Biochemist: The target is Adrenodoxin-like protein, with this sequence: MPKITFVNRDGSEKTVNAPAGLSILEAAHQNDIDLEGACEGSLACSTCHVYVEETWLNKLDEATEDEEDMLDLAFGLTEQSRLGCQIILTEELDGIKVKLPPATRNISV

The starting minibinder is: RVLYLLRRMLRYARGEELRRLAQRAIRFYEEHMRLRRRLRYGRYSSSERRRLSRRRRSARIEFVGARERYEEVAQ

Here is the predicted structure of the unmutated complex.
Amino acid sequence: MPKITFVNRDGSEKTVNAPAGLSILEAAHQNDIDLEGACEGSLACSTCHVYVEETWLNKLDEATEDEEDMLDLAFGLTEQSRLGCQIILTEELDGIKVKLPPATRNISV
Amino acid sequence: RVLYLLRRMLRYARGEELRRLAQRAIRFYEEHMRLRRRLRYGRYSSSERRRLSRRRRSARIEFVGARERYEEVAQ
Repeated sequence: MPKITFVNRDGSEKTVNAPAGLSILEAAHQNDIDLEGACEGSLACSTCHVYVEETWLNKLDEATEDEEDMLDLAFGLTEQSRLGCQIILTEELDGIKVKLPPATRNISV
Repeated sequence: RVLYLLRRMLRYARGEELRRLAQRAIRFYEEHMRLRRRLRYGRYSSSERRRLSRRRRSARIEFVGARERYEEVAQ
């Protein structure tokens, strides 16, 4: 079962197990990680924005044009940015680390 | 729309550095989108497609970097 480490905004880490086939967003929600997902993975928002640790970034499929378009609206966009609803866990991604972005309330209000 | 966001960044930029960063972000975002349209609708050899694809990706990286820097300076 793949392990995921979530790095919280304060730098603390939480490692959870989630079955292959779940998205990072789904894994976060099942484990009480404070990752939003207002559109529940429908690719209609950027609230599931995460930063993927660089060593893992190259192991992911490239973001689709639709994901890029949504990401380009996110506050705090970097080259490590992906949408958590678009990263599907596999056995190859066992140990993946993602960081939660700064509070998103500053962007929307 | 991303361009609307970038134009607001330029409009409200306080200072020369923020203005330059916003203009750079706009320039590279437009290049990225132009190349994406060419790749989607154009007909190219394999080598031409690879070259255009690398240019598109590079432009998007520059756009992202300029925007990241803008947000850092504006904070």

Structural biologist: All the structures and binding effects we discuss are computed, not measured.

Biochemist: Trial 1. True or false: with R1I/Y29R/V64K, the binder no longer binds as well as our baseline, the starting design.

Structural biologist: True, it is predicted to bind far less well. Binder V64, on helix 3, rests against target L77, T78 and E79, while R1 and Y29 only graze the target. Lysine may suit that partly nonpolar patch poorly, but the variant has no reliable pose to confirm it.

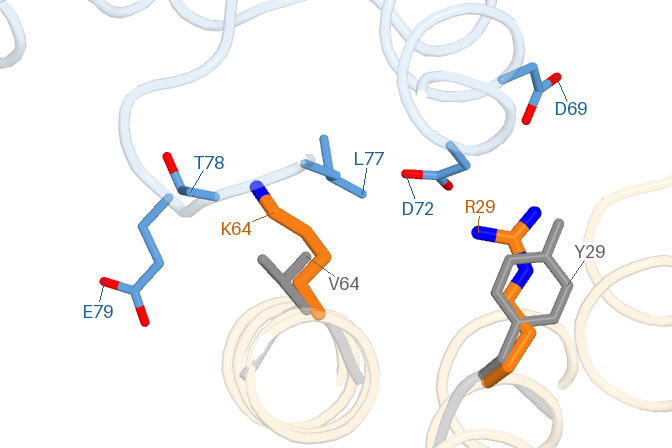
V64K and Y29R are laid onto the baseline pose near target D72 and L77 to E79, with old side chains gray, new ones orange and target residues blue. Each close-up shows one of several predicted models, with close polar atoms joined by dashes; the text goes by what most predictions agree on, which may be fewer bonds.

Biochemist: If we make R1Y/V2E/L5Y, do we lose affinity?

Structural biologist: Yes, predicted affinity falls sharply, and no clear binding mode emerges. Binder R1 and L5 start with marginal contacts, but V2, on helix 1, lies against target D72 and L73. A glutamate there could repel that aspartate.

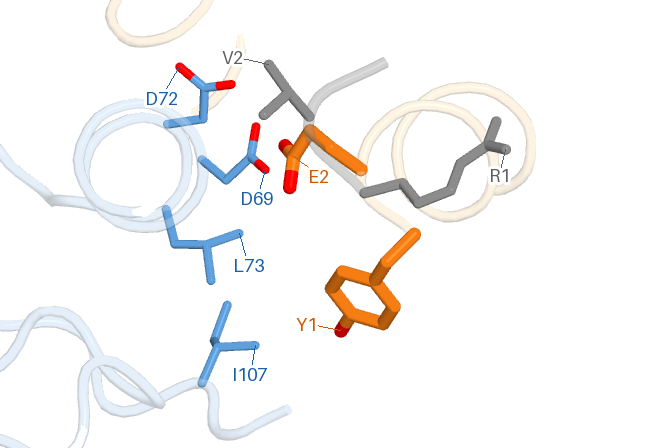
V2E and R1Y are shown with target D69, D72, L73 and I107.

Biochemist: L5E/R36M/E68D: keep or toss, binding-wise?

Structural biologist: Toss; modelled binding is much worse, with no dependable pose. Binder R36, on helix 2, forms a salt bridge with target D69 that methionine cannot make. L5E adds an acid near target D72, and E68D shortens a side chain touching target T78. Poorer charge matching is a plausible cause.

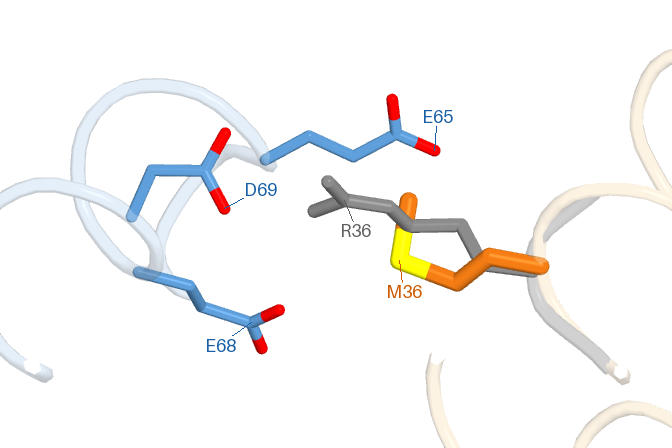
R36M is laid onto the baseline pose beside target E65, E68 and D69.

Biochemist: How does R1Q/F63M/E71M fare against the baseline?

Structural biologist: It is predicted to fare worse. On helix 3, binder F63 touches target D72 and L77, whereas methionine reaches only D72. E71M exchanges contact with target F75 and a hydrogen bond to the G76 backbone for contact with I107. R1Q loses a faint touch on target L73. Neighboring contacts also rearrange, so no single swap takes the blame.

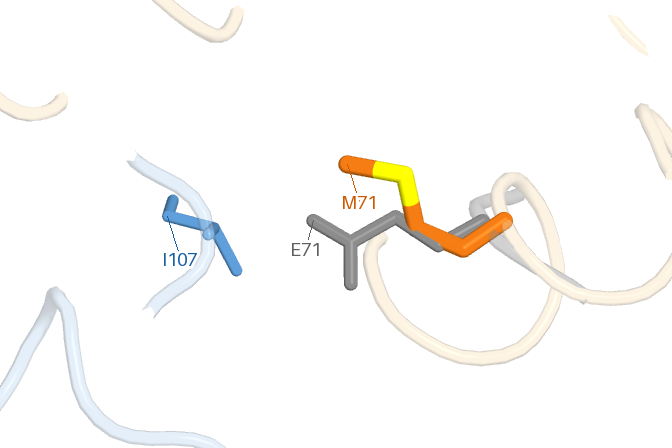
E71M is shown near target I107, with the old binder laid onto the new pose.

Biochemist: Would you expect H32D/R40L/I61M to help the binder engage the target?

Structural biologist: No, it should hinder engagement severely. R40L removes a salt bridge to target E65, H32D puts an acid near target E68 and D72, and I61M alters the residue resting on target E79. The variant cannot be placed reliably, but I suspect a more negative helix 2 suits this acidic surface badly.

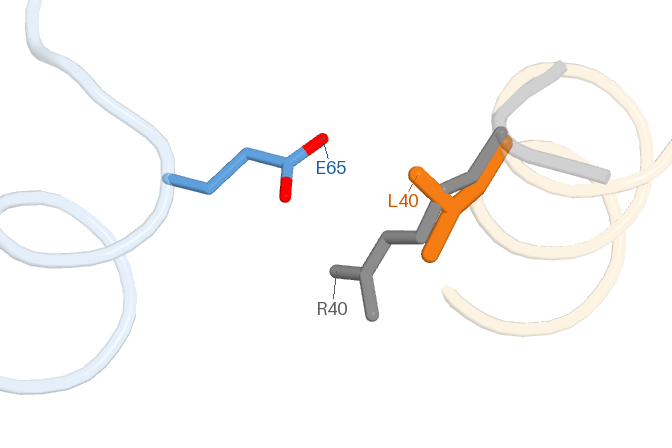
R40L is laid onto the baseline pose beside target E65.

Biochemist: True or false: with R36P/R60W/F63Y, binding falls below the baseline.

Structural biologist: True, far below in the prediction, and the pose is different. Binder R36 and R60 lose their salt bridges to target D69 and D72. The tryptophan lies against target L73 and V109 instead, and the tyrosine finds no lasting partner. Proline may also distort helix 2.

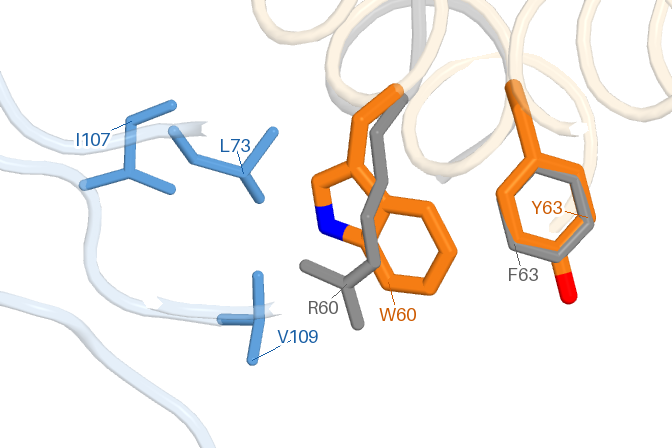
R60W and F63Y are shown with target L73, I107 and V109, with the old binder laid onto the new pose.

Biochemist: Does R1Y/R36H/R60K cost us affinity?

Structural biologist: Yes, computed affinity drops steeply, leaving no trustworthy pose. Binder R1 hardly makes contact, so the other swaps are likelier causes. Histidine is mostly neutral and a poor partner for target D69. Lysine stays positive but lacks arginine's reach and broad hydrogen-bonding group, which may matter at target D72.

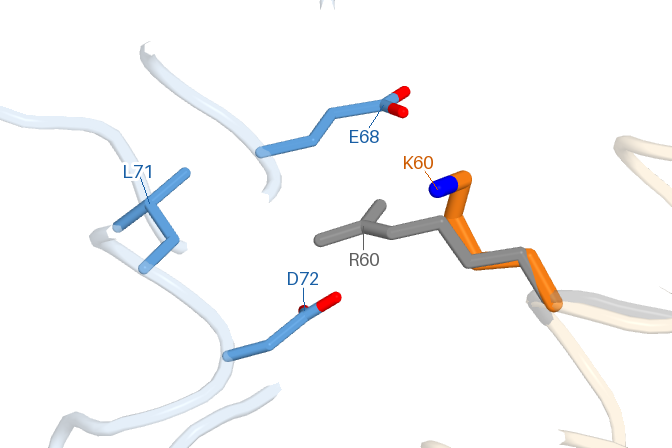
R60K is laid onto the baseline pose near target E68, L71 and D72.

Biochemist: Keep or toss R56K/R60K/V64R?

Structural biologist: Toss; predicted binding worsens greatly. The lysines replace arginines that pair with target E68 and D72, and V64R puts a long, charged side chain where valine meets target L77. With no credible pose the cause is uncertain, but extra positive charge alone appears insufficient.

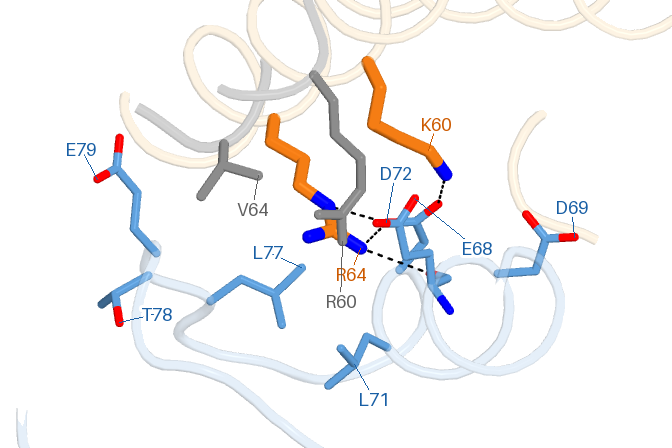
V64R and R60K are shown with target residues including E68, D72 and L77.

Biochemist: How does R36G/R56A/E68Q compare with the baseline?

Structural biologist: It fares far worse in the prediction, with no settled pose. The first two swaps remove salt bridges to target D69 and E68, and glycine may loosen helix 2. Those losses probably matter more than neutralizing the binder's own E68, next to target T78.

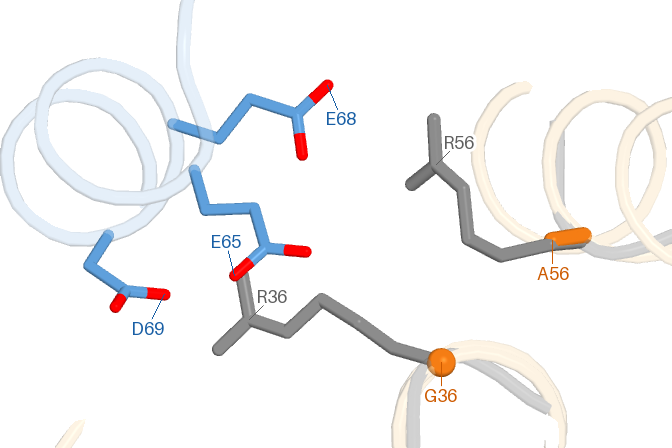
R36G and R56A are laid onto the baseline pose near target E65, E68 and D69.

Biochemist: Would you expect M9Y/R60Q/E68D to help?

Structural biologist: Yes, it should help, and it becomes the baseline. Binder Q60 trades the salt bridge with target D72 for hydrogen bonds to D72 and to the side chain and backbone of target E68, and it touches L77. Binder D68 leaves target T78 for F75 and a hydrogen bond to the G76 backbone. Position 9 has no stable contact before or after.

The pose shifts too: binder H32 bonds to target D72, and R57 engages target E68 and T78, while V2 loses its contacts and F63 leaves target L77. The richer polar network may explain the gain, though no swap is isolated.

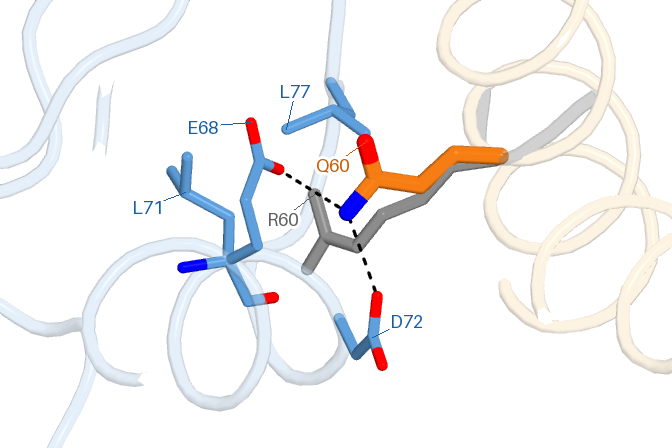
R60Q is shown with target E68, L71, D72 and L77, with the old binder laid onto the new pose.

Biochemist: True or false: R56K/Q60L/D68E binds less well than this new baseline.

Structural biologist: True, predicted binding is much weaker, and no pose is convincing. Leucine cannot make binder Q60's hydrogen bonds to target E68 and D72, which seems the likeliest cause. The other swaps preserve charge but alter the reach toward target E68 and G76.

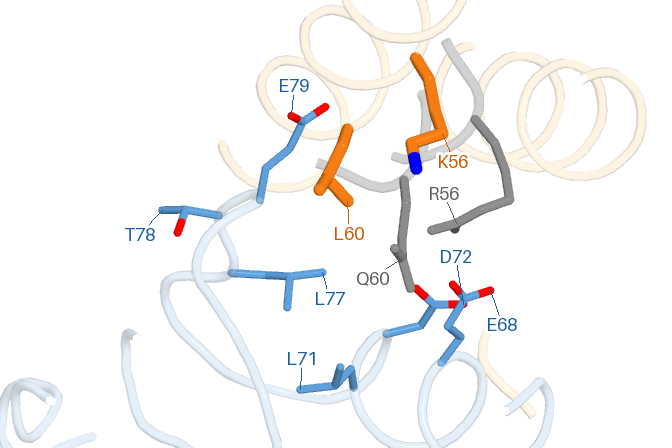
Q60L and R56K are shown with target residues including E68, D72 and L77.

Biochemist: If we make H32K/R56K/I61V, do we lose affinity?

Structural biologist: No, we are predicted to gain it, so all three swaps join the baseline. Binder K32 turns a hydrogen bond with target D72 into a salt bridge. K56 preserves the bridge to target E68, and the smaller V61 still covers target L77, T78 and E79.

Elsewhere, target E68 gains a bridge from binder R36 but loses one from R57 and a hydrogen bond from Q60. Binder S53 also bonds to target E62. The new charge at 32 is an appealing explanation, but the credit belongs to the set.

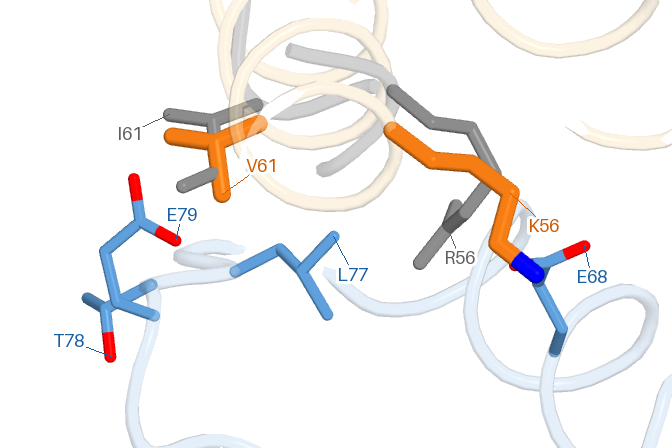
I61V and R56K are shown with target E68, L77, T78 and E79.

Biochemist: R1Y/R54M/F63L: keep or toss?

Structural biologist: Toss; modelled binding worsens. Leucine only brushes target D72, where the larger F63 ring rests. Binder Y1 gains contact with target V109, and position 54 stays peripheral. Binder R67 also comes close to target R105, so both thinner packing and charge repulsion could contribute.

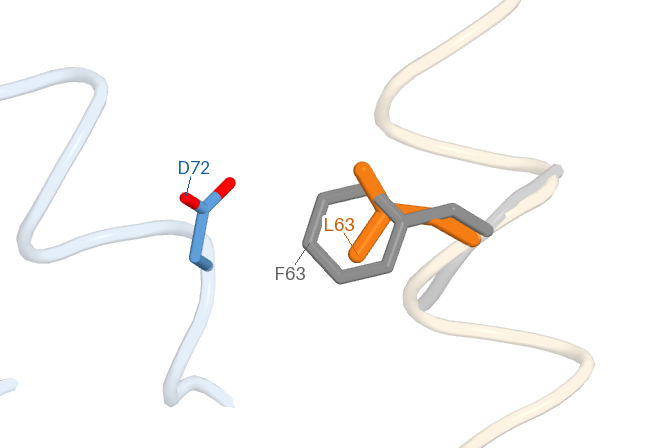
F63L is shown beside target D72.

Biochemist: How does K32F/V61I/D68E fare against the target?

Structural biologist: Far worse than the baseline, by prediction. Binder positions 61 and 68 keep their partners, but F32 gives up the salt bridge with target D72 and lies against target E68. That points to the lost charge pair, although this trial does not test it alone.

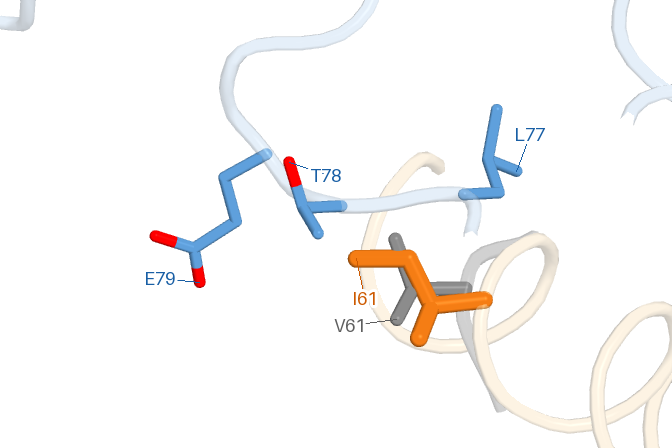
V61I is shown with target L77, T78 and E79.

Biochemist: Should Y9L/R40K/R67H help engagement?

Structural biologist: No, predicted engagement is about the same, and the baseline stays. Binder position 9 still has no regular partner, and K40 retains the salt bridge to target E65. H67 loses arginine's hydrogen bonds to the backbone of target D72 and A74, and only skims I107. The contacts don't explain why that costs so little.

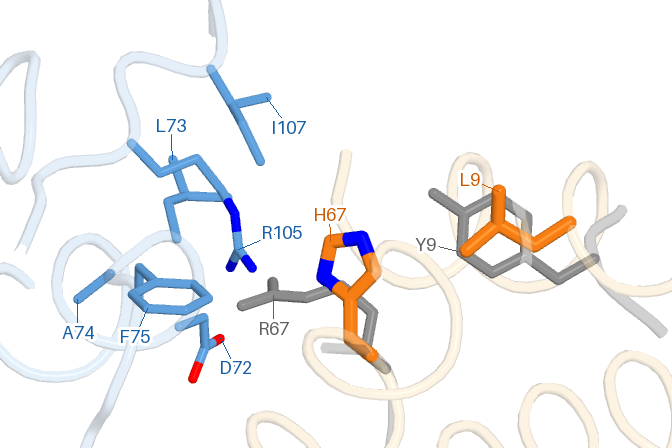
R67H and Y9L are shown with target residues including D72, A74 and I107.

Biochemist: True or false: L5W/V61K/E71I weakens binding.

Structural biologist: True, and the predicted loss is large. Binder W5 gains packing against target I107 and S108, and I71 against F75 and I107. But K61 loses valine's hold on target L77 to E79, the pose shifts, and hydrogen bonds to target E62 and T78 disappear. New contacts at the edge apparently cannot make up for those losses.

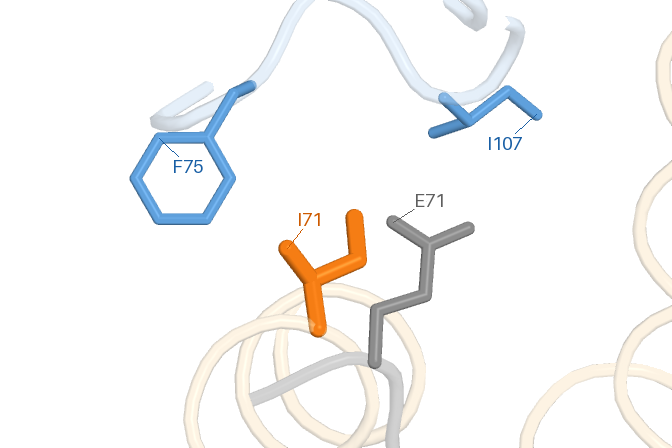
E71I is shown with target F75 and I107.

Biochemist: Do we lose affinity with R1G/Y29R/F63E?

Structural biologist: Yes, computed affinity falls. Binder R29 gains a salt bridge to target D72, but F63E replaces the ring against that same aspartate with a negative charge. Repulsion and lost packing probably outweigh the bridge. Position 1 remains without a steady contact.

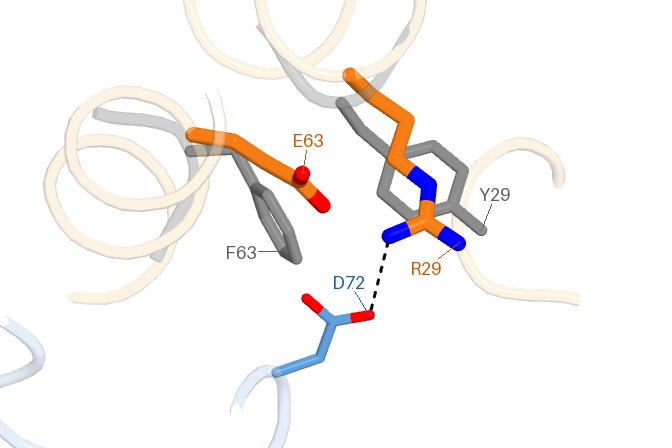
F63E and Y29R are shown beside target D72.

Biochemist: Which design comes out best overall?

Structural biologist: The one carrying M9Y/R60Q/E68D and H32K/R56K/I61V. It is predicted to bind far better than the start, with a confidently modelled interface.

Its sequence is: RVLYLLRRYLRYARGEELRRLAQRAIRFYEEKMRLRRRLRYGRYSSSERRRLSRRKRSAQVEFVGARDRYEEVAQ

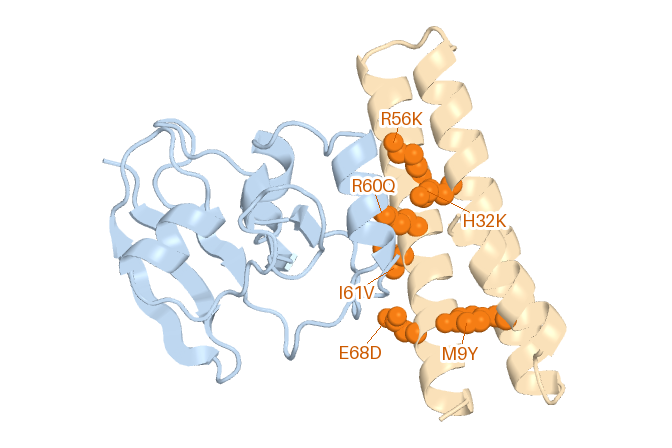
The final complex shows the target in pale blue and the binder in pale orange, with side chains that differ from the start as orange spheres.

Biochemist: So what does this target want from a binder?

Structural biologist: The predictions favor positive side chains at binder positions 32, 36, 40 and 56, facing the acidic helix that carries target E65, E68, D69 and D72. Lysine serves at 32, arginine at 36, and either appears acceptable at 40 and 56. At 60 they favor glutamine, hydrogen bonding to target E68 and D72, with binder S53, R57 and S58 extending the polar network.

They also favor compact nonpolar residues at 61 and 64 against the target loop around L77, and phenylalanine at 63. Binder R67 and D68 bond to the target backbone, although R67 seems replaceable.

They argue against acids near target D72, removing the charges on helix 2, leucine or tryptophan at 60, and long charged residues at 61 or 64. Since every trial combines swaps, each of these preferences remains an inference.